The target is UPF0178 protein DWB64_12290, from an unclassified Fusibacter.

Target sequence: MTENTNQNARTIWIDADGCPVVKESVRIAKKHHWNAVVVKNHAVQITSDYAAVITVDTTRDAADFYIANHMKQGDVVVTGDYGLAAMALAKSGKVITNNGRYITNETIDFVLETRHENKMNRMQGKRGTKIKKRTAGDNERFTEALIELVSKMV

Starting minibinder: SEEEIRALRRLQRLARRALRLLKEAVREIREAAAGGGGPPPSEEQRELMREIYYAVKKIFRLMRRMAEELGAEDILAFLDEFESN

Backbone model:
């Protein structure tokens, strides 16, 4: 954790398993003088000249535990998992999903209140819960959103 | 650290709120099955409840690991109470 990090810089945390934006995240971190930490298990093969690459075991939530324990206020976590997102937000971090959407305390409050107000259609014009196929535009939206996020935090 | 304890307490409050909403949802399902409530929840509502349930379970696992490292015994007692139910 300490070899490739600047103690005065904020960090972008990436769980590499299933994350399609690892390279984009590291590139943006480097350009904006943020640290980047990529957390992976032994089955994922990722190397980086810039990011710290942390290998964790394959137990349930091992990457999430590592990120939750080591992140600091002001850090950014790349995840769509509400459990990790809630932990990151509780530690005063920021959360961005791999398609460029932010998860905030207001987002979580809205999800919890949606059951009470019976207003599900604002989740997006989606018909049902089918997972959309990732497109090239998703990478661009993520890049723009992450750049905006890290630029505003300084 | 005190910042980590404050994070655990924020998570505890969020988890309590989510559990209350899950409990209310279960009660409404039971009432709809008995013919006394409104219609049963839609598939979209059921999927949302499942997402909330899994998020709460993960939050509990993360909170327990952190509370054990910090020695936050009141948080551990809270988690024990809900995991045994």

Every structure and binding outcome here is computed, and none has been measured.

## A charge swap on helix 1

Problem: The binder's Arg17 forms a salt bridge with the target's Asp109, while Ala25 grazes the target's Arg115. What do Arg17Gln and Ala25Glu do?

Solution: Computed binding goes down, so the starting design remains the incumbent, the best so far. Gln17 rests against the target's Leu112 and Glu25 pairs with its Arg115. The new salt bridge may not repay the lost one.

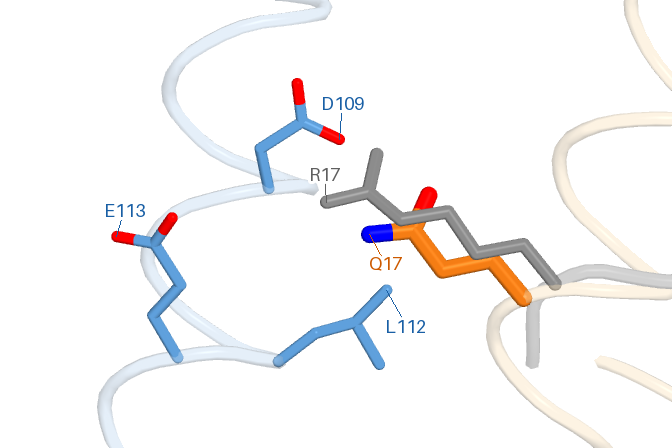
Arg17Gln near the target's Asp109, Leu112 and Glu113, with the old side chain gray, the new one orange and target residues blue. Only one of the repeated predictions is pictured each time, with dashes for its possible hydrogen bonds; the text counts only contacts that most of the models share.

## Three glutamates

Problem: On binder helix 2, Glu44 and Glu47 have no lasting target contact, and Glu69 just brushes the target's Asn69. How do Glu44Asp, Glu47Tyr and Glu69Asp fare?

Solution: The candidate underperforms in silico. None of the new side chains holds a contact, so the interface offers little explanation. Aspartate's weaker preference for helices could contribute.

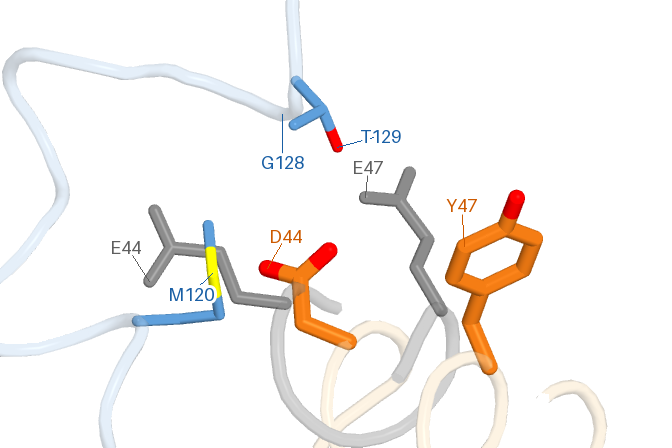
Glu44Asp and Glu47Tyr, with the target's Met120, Gly128 and Thr129.

## Serine, methionine and glutamine

Problem: The binder's Ala18 and Gln45 lightly touch the target's Leu112 and Asn118 respectively, and Glu47 is free. Do Ala18Ser, Gln45Met and Glu47Gln help?

Solution: The calculation disfavors them. Ser18 meets the target's Leu112 and Met45 its Arg115, so contacts are gained without benefit. A hydroxyl may be a poor neighbor for leucine.

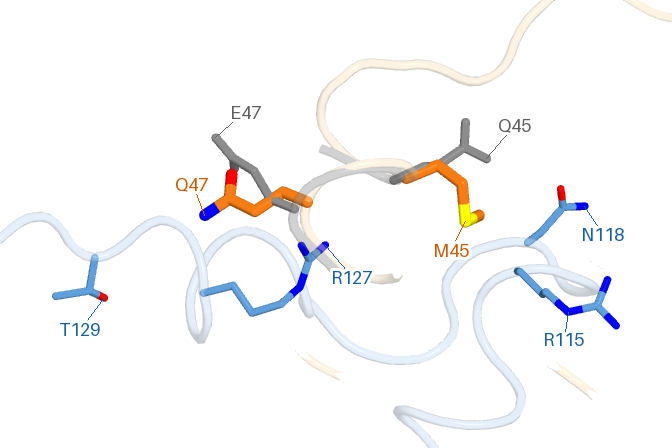
Gln45Met and Glu47Gln, with the target's Arg115, Asn118, Arg127 and Thr129.

## The front of helix 1

Problem: The binder's Leu11 nestles against the target's Ala86, Met87 and Ala90, Arg17 pairs with its Asp109, and Glu3 has no partner. What follows from Glu3Asn, Leu11Phe and Arg17Gln?

Solution: This candidate is far less likely to bind, by the model, which cannot place it reliably. Arg17Gln appeared earlier without such a collapse, so suspicion falls on Phe11, whose ring may be too bulky for leucine's spot.

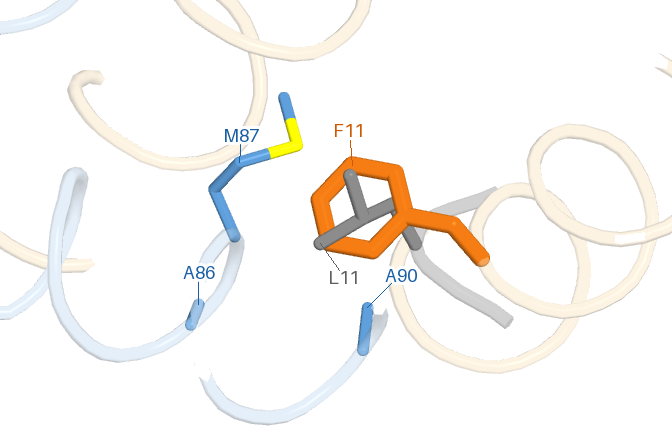
Leu11Phe laid onto the earlier design's pose, by the target's Ala86, Met87 and Ala90.

## Positions 7 and 62

Problem: The binder's Ala7 lies against the target's Ala90 and Lys91. Leu62, on helix 2, contacts its Asp64, Phe65 and Met87. What about Ala7Gln with Leu62Tyr?

Solution: Computed binding goes up sharply, and this becomes the incumbent. Gln7 lies along the target's Lys91. Tyr62 sits against its Phe65, Ala68 and Met87 and hydrogen bonds to its Asn69. A ring that covers greasy surface and ends in a polar tip plausibly suits this patch, though the two changes cannot be credited separately.

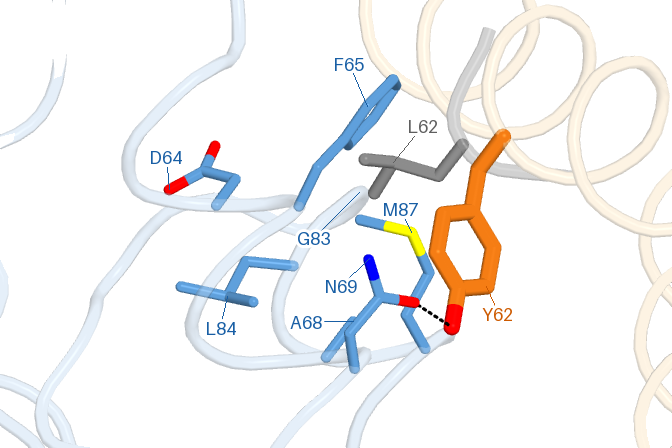
Leu62Tyr among target residues including Phe65, Ala68, Asn69 and Met87.

## Positions 17 and 45

Problem: In the new incumbent, Arg17 touches the target's Leu112 as well as pairing with its Asp109, and Gln45 skims its Arg115. Are Arg17Leu and Gln45Glu an improvement?

Solution: The pair underperforms in silico. Leu17 keeps only the Leu112 contact, while Glu45 and the binder's Glu28 both gain salt bridges to the target's Arg122. These apparently fail to offset giving up the arginine.

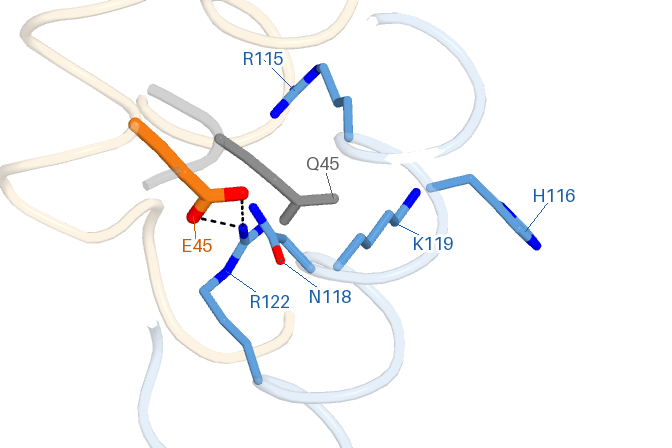
Gln45Glu, with target residues including Arg115, Asn118 and Arg122.

## Leucine 17 in other company

Problem: The binder's Tyr54 and loop residue Ala72 make no steady target contact. What happens when Tyr54Arg and Ala72Gln accompany Arg17Leu, which removes the partner of the target's Asp109?

Solution: Computed binding falls. Arg54 and Gln72 find no partners, Leu17 touches the target's Leu112, and the binder's Leu21 loses contact with the target's Arg115. The missing salt bridge is again a plausible cost.

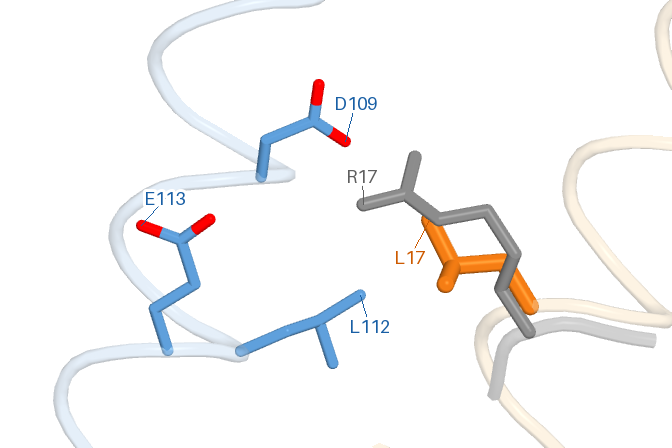
Arg17Leu beside the target's Asp109, Leu112 and Glu113.

## The middle of helix 1

Problem: The binder's Leu21 rests on the target's Leu112 and Arg115. How does Leu21Tyr do alongside Arg17Leu and Gln45Glu, which replace the residues meeting the target's Asp109 and Arg115?

Solution: The calculation favors this candidate, and all three changes enter the incumbent. Tyr21 keeps both of leucine's partners, Leu17 hardly reaches the target, and Glu45 pairs with the target's Arg122. The other two changes lost ground on their own, so Leu21Tyr makes the difference here. Its broad ring probably covers the target's leucine and arginine better, even with the same list of partners.

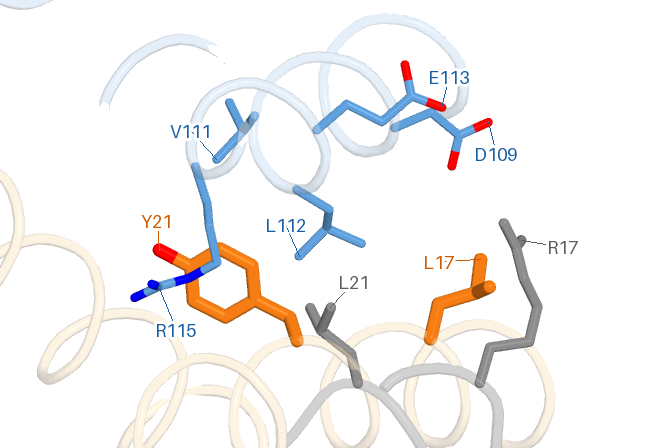
Leu21Tyr and Arg17Leu, with target residues including Asp109, Leu112 and Arg115.

## A ring, an acid and a proline

Problem: The binder's Leu14 touches the target's Ala86. Glu28 pairs with its Arg115 and Arg122 and leans on its Lys119, while loop residue Ser42 grazes that Arg122. What do Leu14Phe, Glu28Asp and Ser42Pro bring?

Solution: Computed binding holds level, and the incumbent stays. Phe14 adds the target's Ile108, Asp28 pairs with all three basic residues, and Pro42 remains marginal. These positions seem to have room for alternatives.

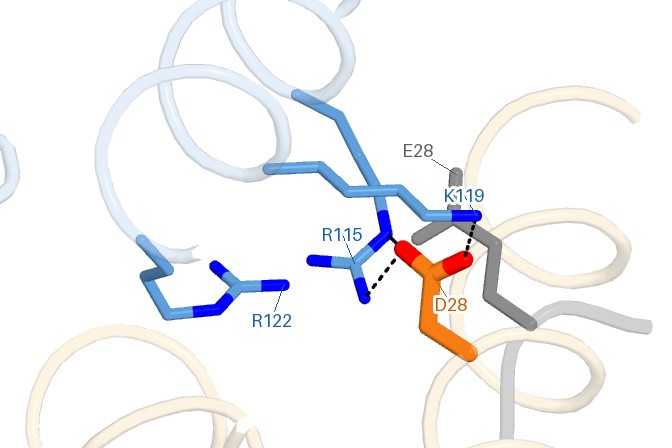
Glu28Asp facing the target's Arg115, Lys119 and Arg122.

## Greasier side chains

Problem: The binder's Glu45 contacts the target's Asn118 and pairs with its Arg122. Ala25 is only just in reach of the target's Arg115, as is Glu44 of its Thr129 and Ile131. How do Ala25Ile, Glu44Tyr and Glu45Leu fare?

Solution: Binding is less likely, by the model, and the binder shifts position. Tyr44 meets the target's Lys119, Arg122 and Met123, but Ile25 and Leu45 make little or no contact. The binder's Tyr21 and Glu28 lose their hold on the target's Arg115. Removing two acids near this basic patch may be what unsettles the pose.

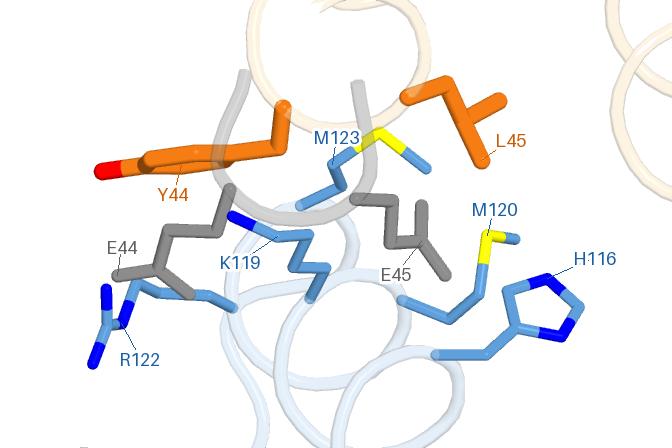
Glu44Tyr and Glu45Leu near the target's Lys119, Arg122 and Met123, with the old binder laid onto the new pose.

## Two aromatics and an amide

Problem: The binder's Glu28 pairs with the target's Arg115 and Arg122, Ile52 touches its Leu112, and Arg65 lies on its Phe65. What comes of Glu28Trp, Ile52Phe and Arg65Asn?

Solution: The calculation sees little difference. Trp28 touches only the target's Lys119 and Asn65 mostly withdraws, while Phe52 spreads across the target's Tyr82, Ile108, Val111 and Leu112. Added nonpolar contact may balance the lost salt bridges, or neither may matter much.

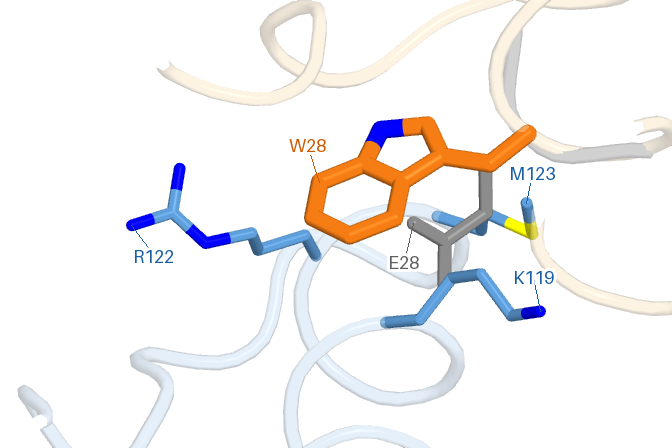
Glu28Trp near the target's Lys119, Arg122 and Met123, with the old binder laid onto the new pose.

## An acid beside a lysine

Problem: The binder's Gln7 touches the target's Lys91, Arg65 touches its Phe65, and Ala33 is free. Do Gln7Glu, Ala33Arg and Arg65Ile move the prediction?

Solution: The candidate ties with the incumbent in silico. Glu7 gains a salt bridge to the target's Lys91, Ile65 keeps the old contact, and Arg33 finds none. A charge pair at the rim, competing with water, may be worth little.

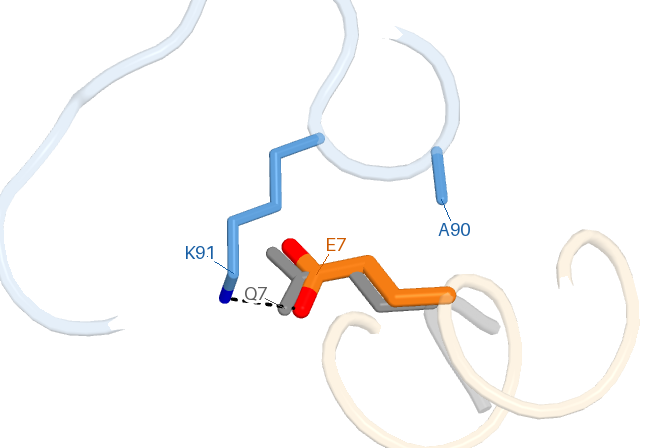
Gln7Glu beside the target's Ala90 and Lys91.

## Aspartate and two isoleucines

Problem: The binder's Glu28 bridges the target's Arg115 and Arg122, Met49 brushes that Arg115, and Arg65 meets its Phe65. What is the effect of Glu28Asp, Met49Ile and Arg65Ile?

Solution: Computed binding is about the same. Asp28 pairs with the target's Arg115 and Lys119, Ile49 is out of contact, and Ile65 still reaches its Phe65. Binder position 65 evidently needs no positive charge.

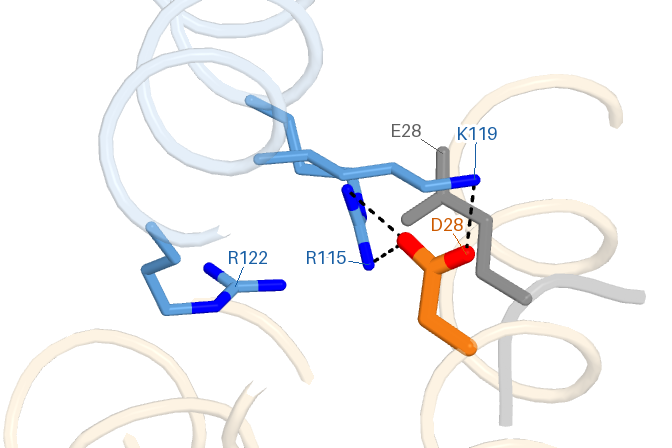
Glu28Asp with the target's Arg115, Lys119 and Arg122.

## Positions 28 and 46

Problem: The binder's Arg46 has no steady partner, whereas Glu28 engages the target's Arg115, Lys119 and Arg122. How does Glu28Asp do with Arg46Met?

Solution: The calculation has no clear preference. Met46 stays free, and Asp28 keeps only a salt bridge to the target's Arg115. Aspartate has now shown three, two and one charged partners with similar outcomes, suggesting that their number matters little.

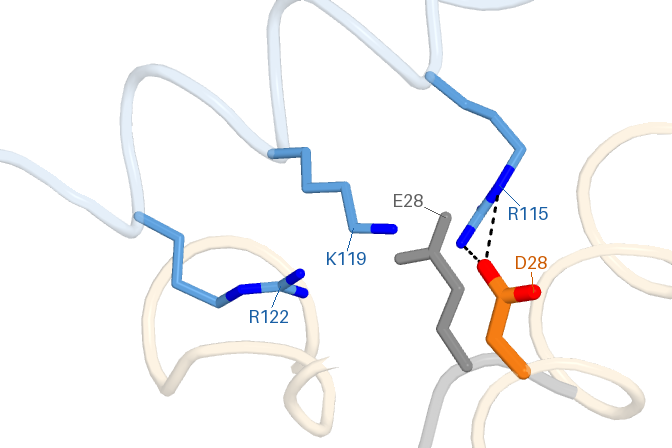
Glu28Asp near the target's Arg115, Lys119 and Arg122.

## Two added charges

Problem: The binder's Ala18 and Ser42 make only glancing contact, with the target's Leu112 and Arg122 respectively. What do Ala18Glu and Ser42Arg do?

Solution: Computed binding drops steeply. Glu18 grazes the target's Ile108, and Arg42 lies against its Arg122. An acid beside nonpolar surface and an arginine beside another arginine could each be costly, and this candidate cannot separate them.

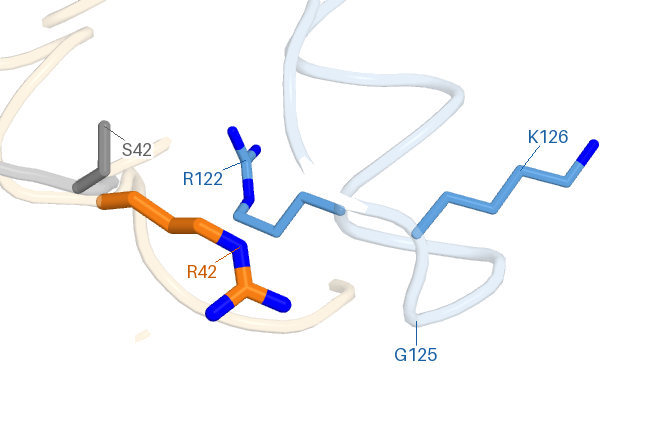
Ser42Arg near the target's Arg122, Gly125 and Lys126.

## Positions 24, 52 and 62

Problem: The binder's Glu24 skims the target's Arg115, and Ile52 touches its Leu112. Tyr62 contacts its Phe65, Ala68 and Met87 and hydrogen bonds to its Asn69. How do Glu24Asp, Ile52Asn and Tyr62Trp fare?

Solution: The candidate underperforms badly in silico. Trp62 keeps much the same partners and the hydrogen bond, and Asp24 is out of contact. Asn52 leaves the target's Leu112 and only grazes its Tyr82. A polar residue in this greasy spot is a likely culprit, though tryptophan's bulk is not cleared.

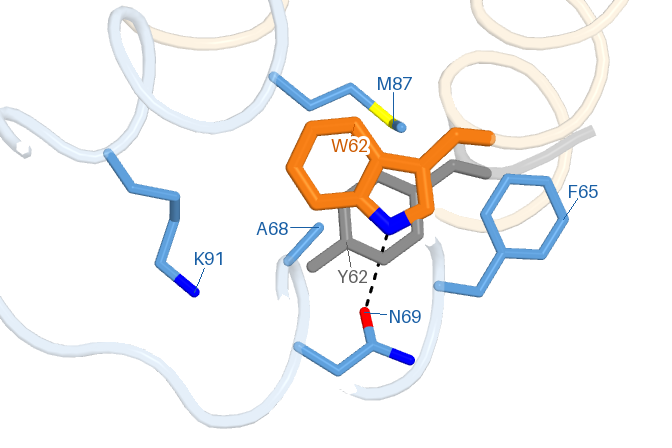
Tyr62Trp among the target's Phe65, Ala68, Asn69, Met87 and Lys91.

## Methionine at the rim

Problem: The binder's Gln7 lies along the target's Lys91, and Glu44 brushes its Thr129 and Ile131. What about Gln7Met and Glu44Asp?

Solution: The candidate is about as likely to bind as the incumbent, by the model. Met7 adds the target's Ala90, and Asp44 has no partner. Position 7 appears to accept polar, acidic and nonpolar side chains alike.

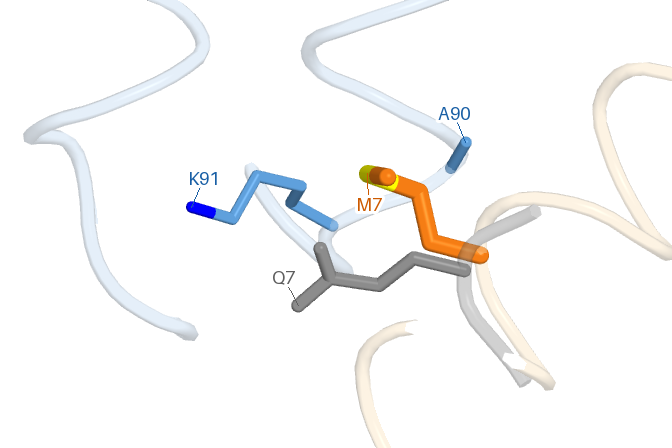
Gln7Met beside the target's Ala90 and Lys91.

## Positions 14, 24 and 42

Problem: The binder's Leu14 touches the target's Ala86, while Glu24 and Ser42 just reach its Arg115 and Arg122 respectively. What results from Leu14Ile, Glu24Gln and Ser42Phe?

Solution: Computed binding is essentially unchanged. Ile14 and Gln24 keep the old contacts, and Phe42 lies against the target's Arg122. Since a ring fits here, size alone probably does not explain the earlier drop with Arg42.

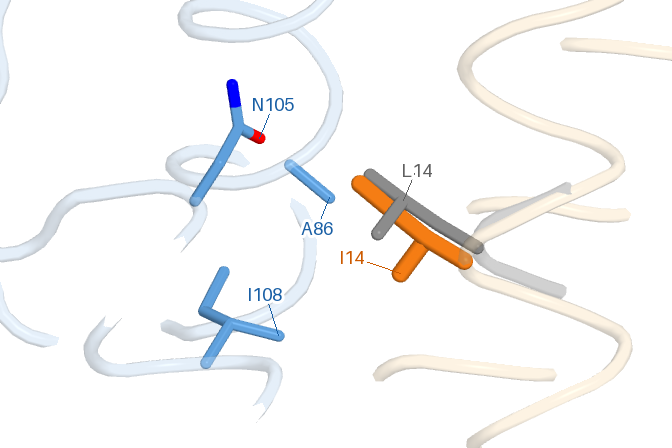
Leu14Ile near the target's Ala86, Asn105 and Ile108.

## What this target wants

The best design is the eighth candidate, which carries Ala7Gln, Arg17Leu, Leu21Tyr, Gln45Glu and Leu62Tyr. It far outperforms the start in silico, with a confidently predicted interface.

Final sequence: SEEEIRQLRRLQRLARLALRYLKEAVREIREAAAGGGGPPPSEEERELMREIYYAVKKIFRYMRRMAEELGAEDILAFLDEFESN

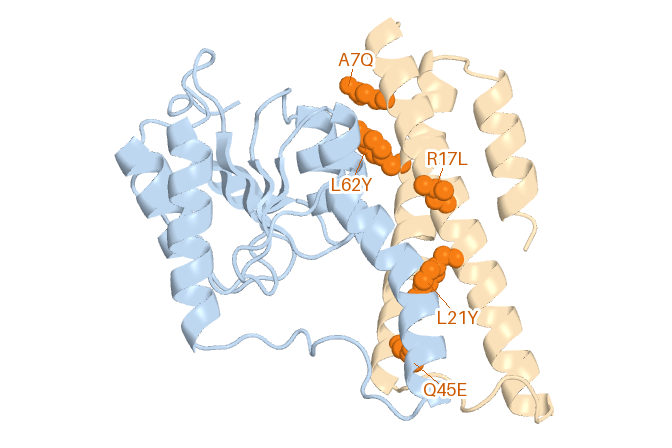
The final complex, with the target pale blue, the binder pale orange and side chains that differ from the start as orange spheres.

The predictions favor two binder tyrosines: Tyr21 over the target's Leu112 and Arg115, and Tyr62 against its Phe65 and Met87, hydrogen bonding to its Asn69. The evidence for Tyr21 is cleaner, since Tyr62 arrived together with Gln7. Between them, the favored designs keep nonpolar binder residues: leucine at 11, and some freedom of shape at 14 and 52.

Charges flank this core. The binder's Lys58, never varied, pairs with the target's Asp61, Asp64 and Asp81. Binder acids at 28 and 45 suit the target's Arg115, Lys119 and Arg122, though the one at 28 can be traded away. Binder positions 7 and 65 are permissive.

The predictions caution against a bulky ring at binder position 11, a polar residue at 18 or 52, arginine at 42, and stripping the acids from 44 and 45, although each was tried only alongside other changes. Replacing Arg17 was favored only together with Tyr21, and extra contacts or salt bridges often brought no computed gain.